# Substitutions in a minibinder against a bacterial chemotaxis protein histidine kinase-like protein

The surface covered by the binder was formed by two segments of the target, a bacterial chemotaxis protein histidine kinase-like protein. One was a helix presenting phenylalanine and methionine side chains among charged neighbours, preceded by an acidic loop. The other was a stretch of helix and loop near the C-terminus. All structures and outcomes described here were computed, and none rests on a measurement of binding.

Target sequence: MAEEKQNSASGPQKPSMPASSPGQNGTILLVDDDHFLLDMYSMKFMQKGFAVEACQSTADALTVLRGGLKPAAILFDIVMPGDDGFSFLSRVKEEKLAEGAKTIALTNQSNDGDKVQAEKLGVDKYVVKASMIPSEVVTMTMEAIGKK

Starting sequence of the 82-residue minibinder: QSKRKFKTFSEMKKWLREKADEVLTELRMGGNEDFDVADLLLLTVDRLIEGTKLSKDDIAQLRQIQKDFQKKVDEIKAAKAQ

In the starting model, W15, K19 and V23 from the binder's first helix and L40, L41 and T44 from its second surrounded target F36. Binder V37 and L40 lay against target M40, and binder D36 and V37 against target M43. Salt bridges joined binder K19, E26 and R47 to target D34, K44 and D39, respectively. Each candidate was compared with the baseline, meaning the best design up to that point.

## 1. K3L

By the model's reckoning, the K3L variant was a weaker binder than the baseline. K3, in the binder's N-terminal loop, had made no lasting contact with the target, and the leucine variant could not be placed reliably. The substitution removed a positive charge, but the contacts did not explain the loss.

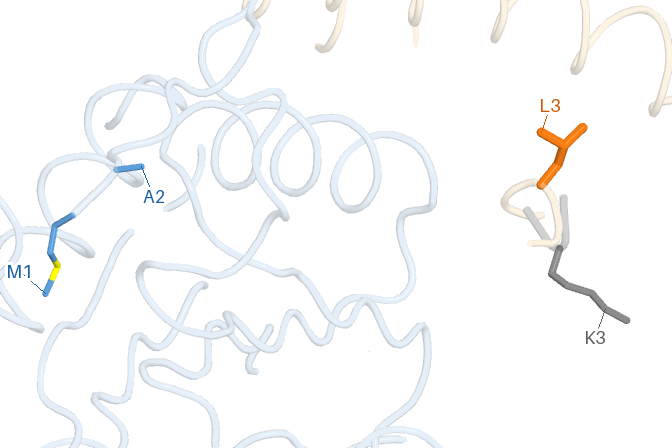
K3L near target M1 and A2, with the old side chain in gray, the new one in orange and target residues in blue. Throughout, dashed lines are the polar contacts of just the one model drawn; a bond that most other predictions lack is treated as absent in the text.

## 2. S2T

Against the baseline, S2T likely lost on binding. Threonine added a branching methyl group at a binder loop position that had no regular partner on the target. The variant's binding arrangement was uncertain, so no particular interaction could be blamed.

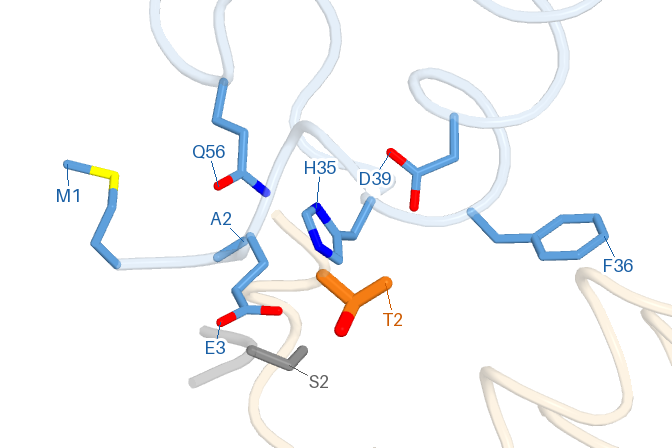
S2T, with the variant laid onto the earlier design's pose, near target residues including H35, F36, D39 and Q56.

## 3. L43I

With L43I introduced into the binder, binding was predicted to stay about the same. Neither leucine nor isoleucine at this second-helix position engaged the target consistently, and the exchange preserved size and hydrophobicity. The starting design remained the baseline.

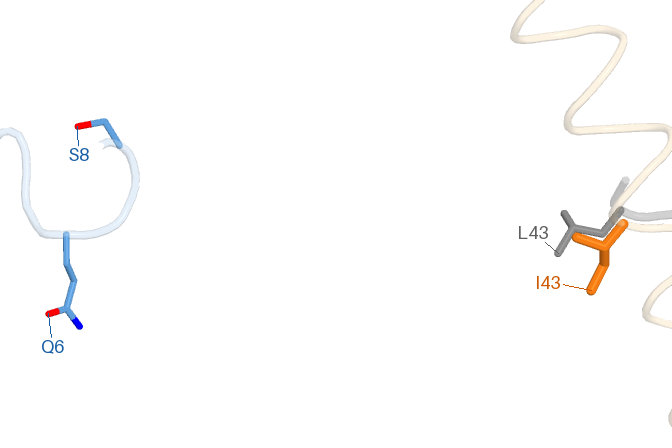
L43I with target Q6 and S8.

## 4. W15G

In this model, W15G appeared to leave the binder worse at binding the target. The first-helix tryptophan had rested against target F36, whereas the glycine variant had no dependable placement. Glycine offers no side chain to cover an aromatic ring and also tends to destabilize helices, so either effect may have contributed.

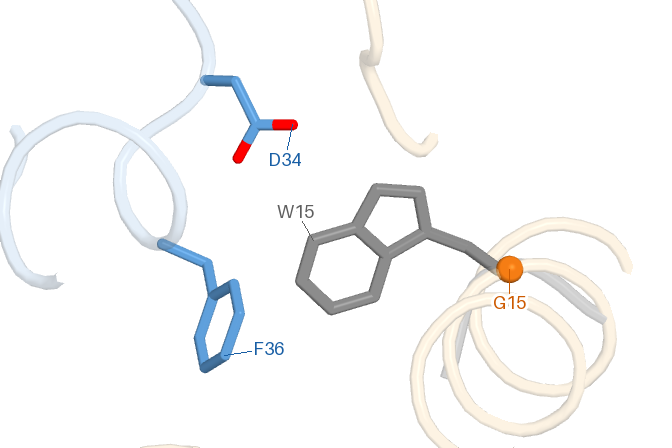
W15G, with the variant laid onto the earlier design's pose, beside target D34 and F36.

## 5. E22L

The prediction for E22L was a large improvement in binding. The first-helix glutamate had lacked a steady partner, while leucine settled against target P134. Elsewhere, binder W15 gained packing and a hydrogen bond with target D34, and binder E26 gained packing against target K44.

A proline ring offers a nonpolar surface, which leucine can cover without the cost of drawing a charge out of water. That match, together with the added contacts elsewhere, plausibly accounted for the gain. E22L was carried forward into the baseline.

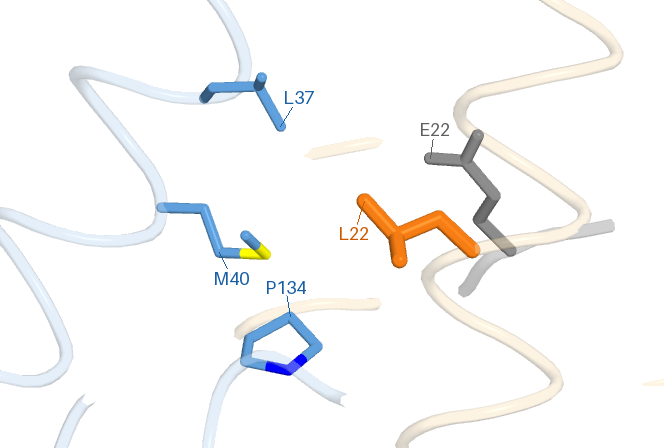
E22L with target L37, M40 and P134.

## 6. V37M

The V37M variant was computed to be a far weaker binder than the baseline. Valine, on the second helix, had fitted against target M40 and M43. Methionine kept those partners and reached target K44, but the binder shifted. Binder V23 and T25 picked up target M40 and I133, respectively, while binder L40 lost target M40, binder E26 lost its packing on target K44, and binder R47 lost its salt bridge to target D39.

The longer side chain probably did not fit the space that valine occupied, so its extra reach came at the expense of the surrounding interface. Valine was retained.

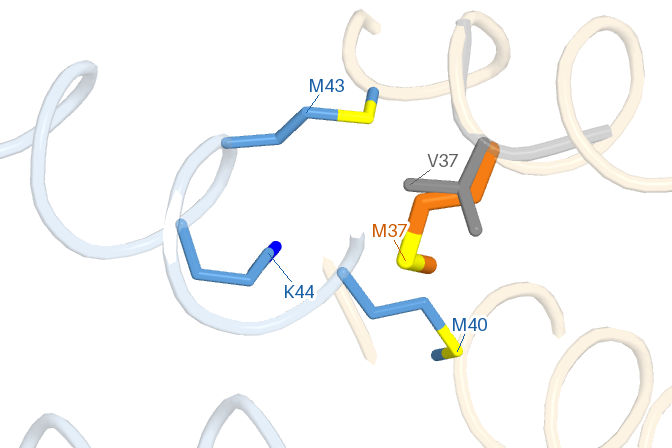
V37M, with the old binder laid onto the new pose, beside target M40, M43 and K44.

## 7. E50A

E50A likely tied with the baseline on binding. This second-helix position had no persistent target contact as either glutamate or alanine, which suggested that its charge contributed little to the interface. The substitution was not kept.

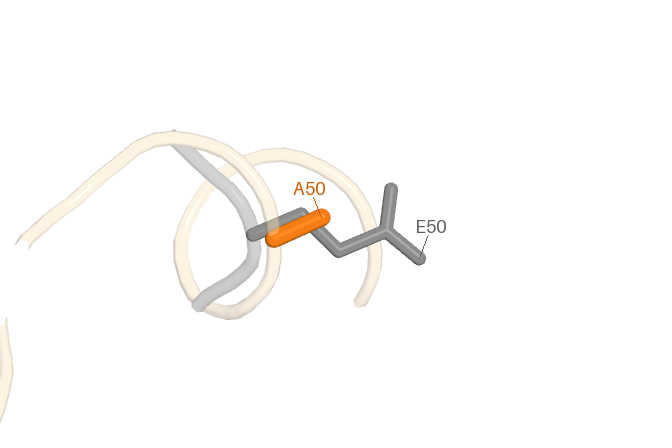
E50A, with no target residue close enough to be drawn.

## 8. L41F

Introducing L41F was expected to leave binding roughly unchanged. Phenylalanine lay against target F36 from the second helix, as leucine had, and pairing the aromatic rings brought no evident advantage. The salt bridge from binder R47 to target D39 disappeared without a net penalty, suggesting that it was dispensable. Leucine stayed in the baseline.

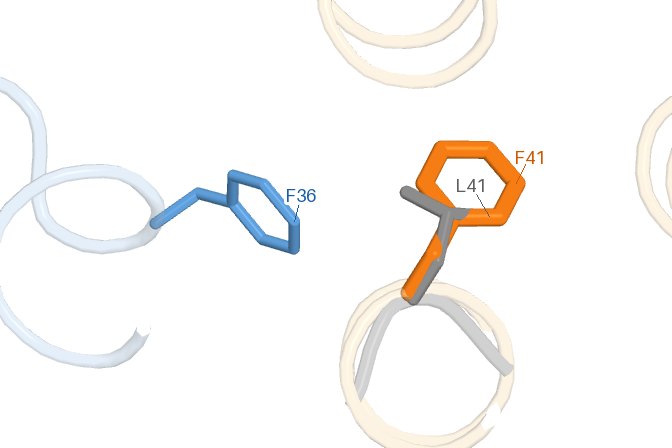
L41F with target F36.

## 9. K19T

In the model, K19T left the binder far worse at binding the target. This first-helix lysine had served a double purpose: its charged tip paired with target D34, and its long side chain lay along target F36 and L37. Threonine kept only the F36 contact. Binder R4 switched its salt bridge from target D33 to target D34, binder T25 met target I133, and binder R47 lost its pairing with target D39.

Short and uncharged, threonine probably could replace neither the reach nor the charge of lysine, and the rearranged arginine evidently did not compensate. K19 was retained.

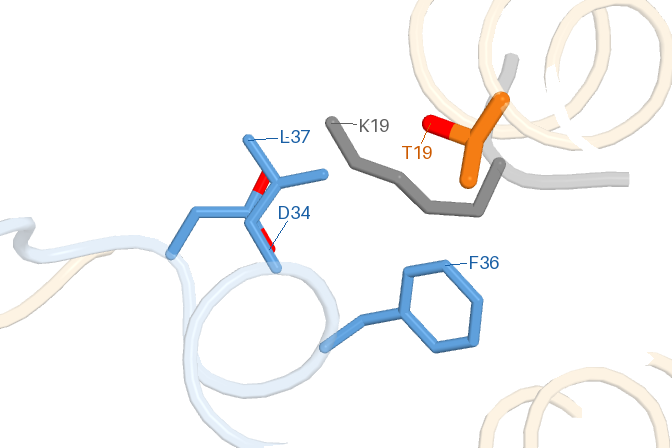
K19T with target D34, F36 and L37.

## 10. E26K

For predicted binding, E26K was a probable wash. On the first helix, glutamate had formed a salt bridge with target K44, hydrogen-bonded to target S135 and touched target P134. Lysine instead hydrogen-bonded to the backbone of target K129 and M132 while lying across target I133 and P134. Binder E33 gained contacts with target K44 and S135, binder K19 added packing on target D34, and binder L22 lost target P134.

The charge reversal may have been tolerated because lysine found backbone partners while binder E33 took over the abandoned ones. The baseline did not change.

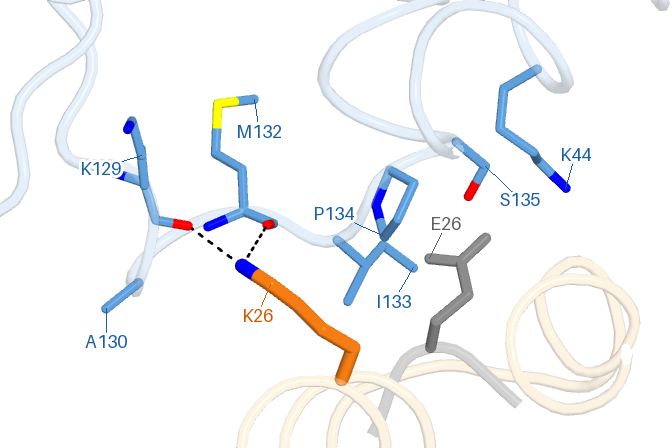
E26K with target residues including K44, K129, M132, I133, P134 and S135.

## 11. L41Y

By the model's reckoning, the L41Y variant was about as good a binder as the baseline. Tyrosine preserved leucine's contact with target F36, and its hydroxyl found no steady hydrogen-bond partner on the target. Like phenylalanine, it was accommodated but not adopted.

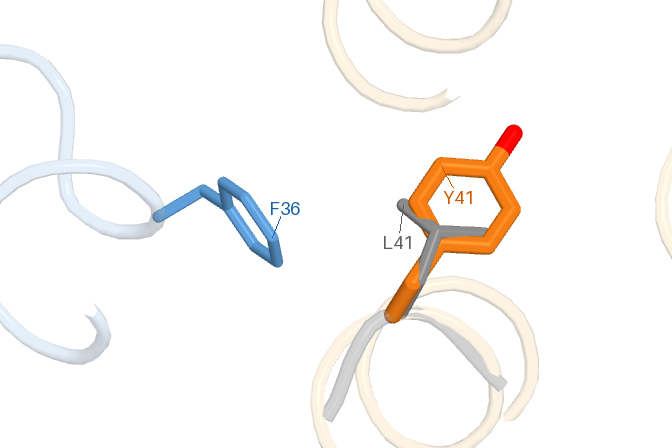
L41Y, with the old binder laid onto the new pose, beside target F36.

## 12. E26W

Against the baseline, E26W likely won on binding. The substitution gave up glutamate's polar links to target K44 and S135. In their place, tryptophan spread over target M40, K129, I133 and P134 and hydrogen-bonded to the backbone of target K129 and M132. Binder L22 moved from target P134 to A130, binder M29 met target S131, and binder K19 added packing on target D34, while binder R4 lost its salt bridge to target D33.

Lysine had bonded to the backbone of the same residues without a predicted gain. The advantage therefore probably came from the broad indole ring, which combined a hydrogen-bond donor with nonpolar coverage of both target segments. E26W joined E22L in the baseline.

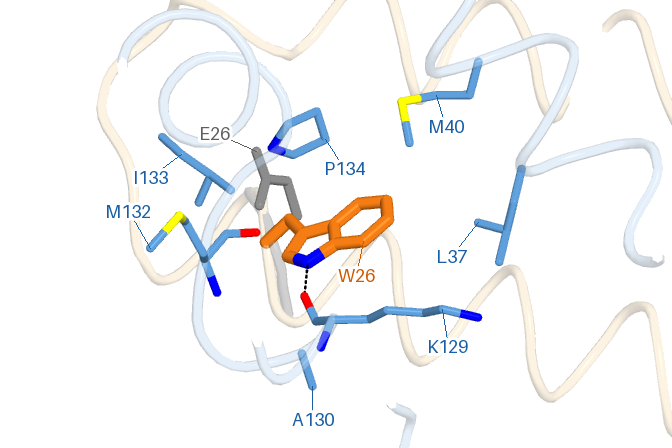
E26W, with the old binder laid onto the new pose, among target residues including M40, K129, M132, I133 and P134.

## 13. R4K

With R4K in the binder, binding was predicted to remain about the same. The loop arginine had leaned on target H35, whereas lysine kept the charge but held no regular contact. That packing seemed to matter little, and the baseline stood.

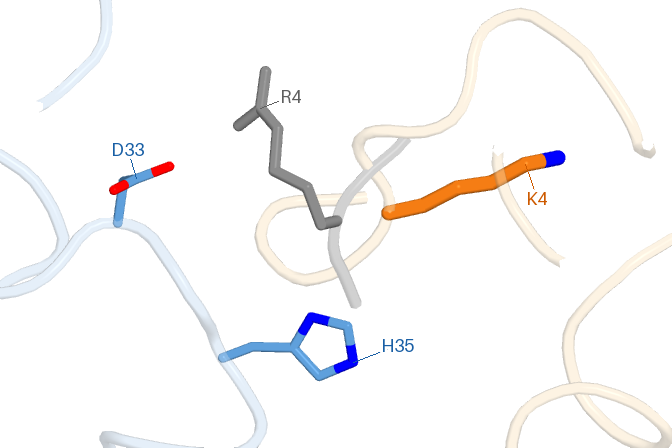
R4K with target D33 and H35.

## 14. S2N

In this model, S2N appeared to leave the binder no better or worse at binding. Serine had only grazed target H35, and asparagine brushed target Q56 instead. Trading such marginal loop contacts apparently had little effect, and serine was kept.

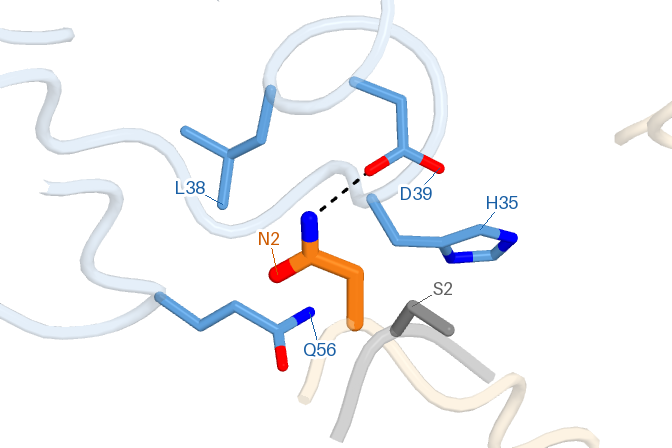
S2N with target H35, L38, D39 and Q56.

## 15. S2Q

The computed outcome for S2Q was a probable draw. The longer glutamine reached target Q56 as well as H35, but only skimmed them, and was not adopted. Threonine had fared worse at this position on a different baseline, so the comparison did not establish a side-chain preference.

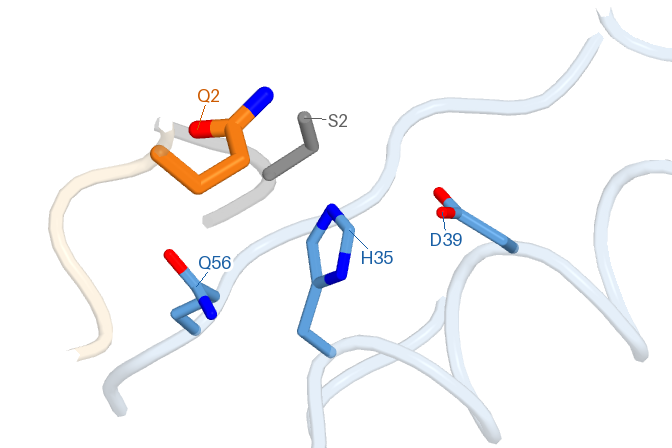
S2Q with target H35, D39 and Q56.

## 16. L41Y

On the baseline containing W26, the L41Y variant was reckoned by the model to be an equally good binder. Tyrosine again replaced leucine against target F36. Binder T44 gained contact with that ring, while binder V37 lost target P134. Tyrosine was thus tolerated in both backgrounds without displacing leucine.

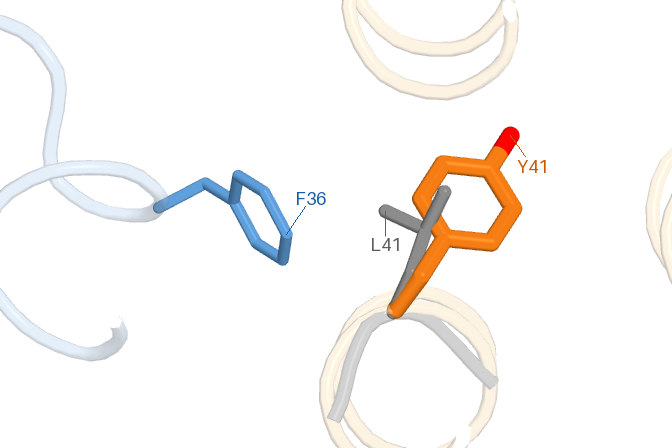
L41Y with target F36.

## 17. R4Q

R4Q likely matched the baseline on binding. Glutamine removed a positive charge from the binder's loop and reduced the packing on target H35 to a glancing touch. Together with R4K, this suggested that neither the charge nor the contact was essential in this background. Arginine remained in place.

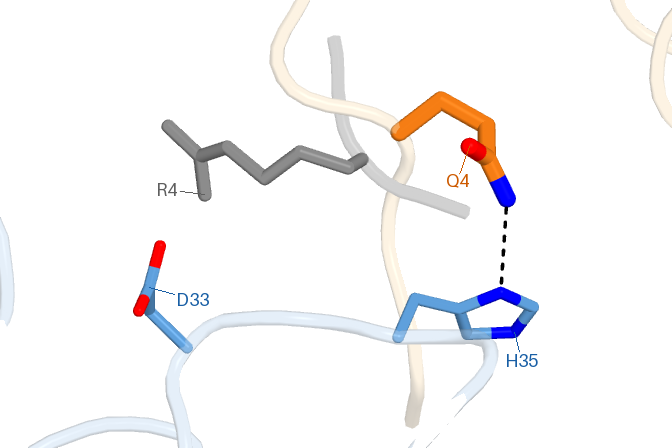
R4Q with target D33 and H35.

## 18. T25F

Introducing T25F was expected to leave binding much as it was. The first-helix threonine had scarcely reached target A130, whereas phenylalanine sat against it. Neighbouring binder W26, however, lost its hydrogen bond to the backbone of target M132. The changes may have offset each other, and the substitution was not kept.

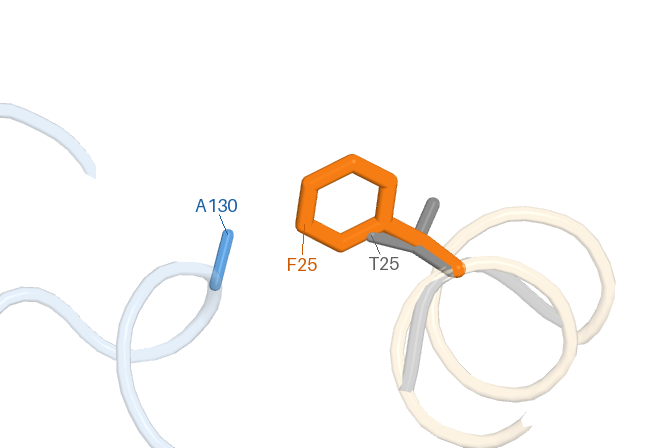
T25F, with the old binder laid onto the new pose, beside target A130.

## 19. L41M

As modelled, L41M left the binder neither better nor worse at binding the target. Flexible methionine maintained leucine's contact with target F36, and binder T44 also came against that ring. Every side chain tried at position 41 supplied this packing, which may explain why they ranked alike.

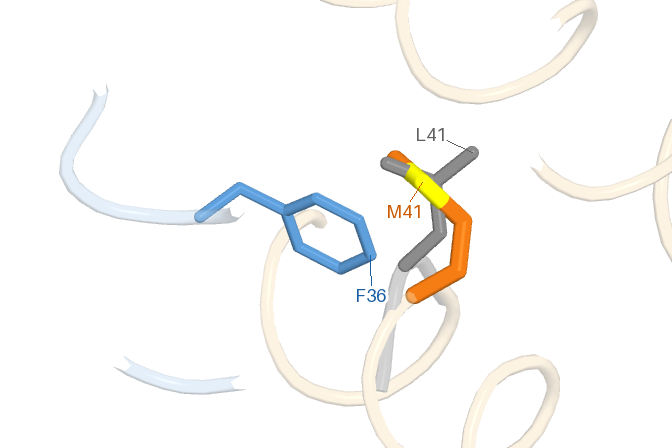
L41M with target F36.

## The resulting design and the target's preferences

The best design overall carried E22L and W26 from the E26W substitution. It was predicted to bind far better than the starting design, and its interface was modelled with confidence.

Final sequence: QSKRKFKTFSEMKKWLREKADLVLTWLRMGGNEDFDVADLLLLTVDRLIEGTKLSKDDIAQLRQIQKDFQKKVDEIKAAKAQ

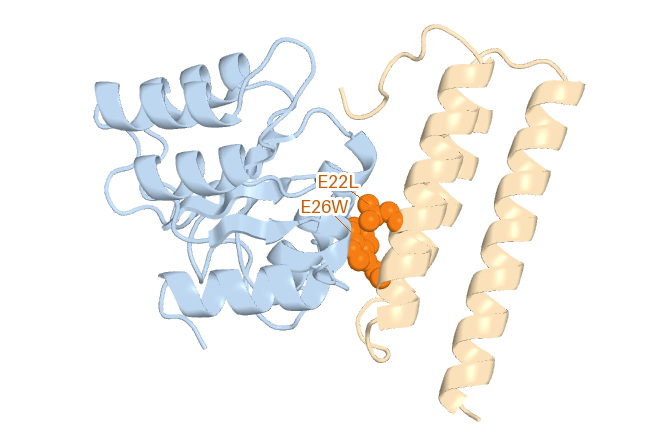
The whole final complex, with the target in pale blue, the binder in pale orange and the side chains introduced by E22L and E26W as orange spheres.

The predictions favoured a hydrophobic enclosure for target F36, supplied by binder W15, V23, L40, L41 and the hydrocarbon portion of K19. Positions 15 and 19 appeared to need side chains that could cover this ring while also bonding to target D34, as tryptophan and lysine did. Position 41 was more permissive, accepting leucine, methionine, phenylalanine or tyrosine.

Toward the target's C-terminal segment, the predictions favoured nonpolar leucine over glutamate at binder position 22, and a large aromatic hydrogen-bond donor at position 26. Compact valine suited position 37, against target M40. Binder E33, D34 and D36 provided polar contacts around target K44 in the final model, although their importance was not tested.

The predictions argued against glycine at binder position 15, a short neutral residue at 19 and a longer side chain such as methionine at 37. Substitutions in the binder's N-terminal loop were neutral or harmful, and those at positions 25, 43 and 50 offered no predicted benefit.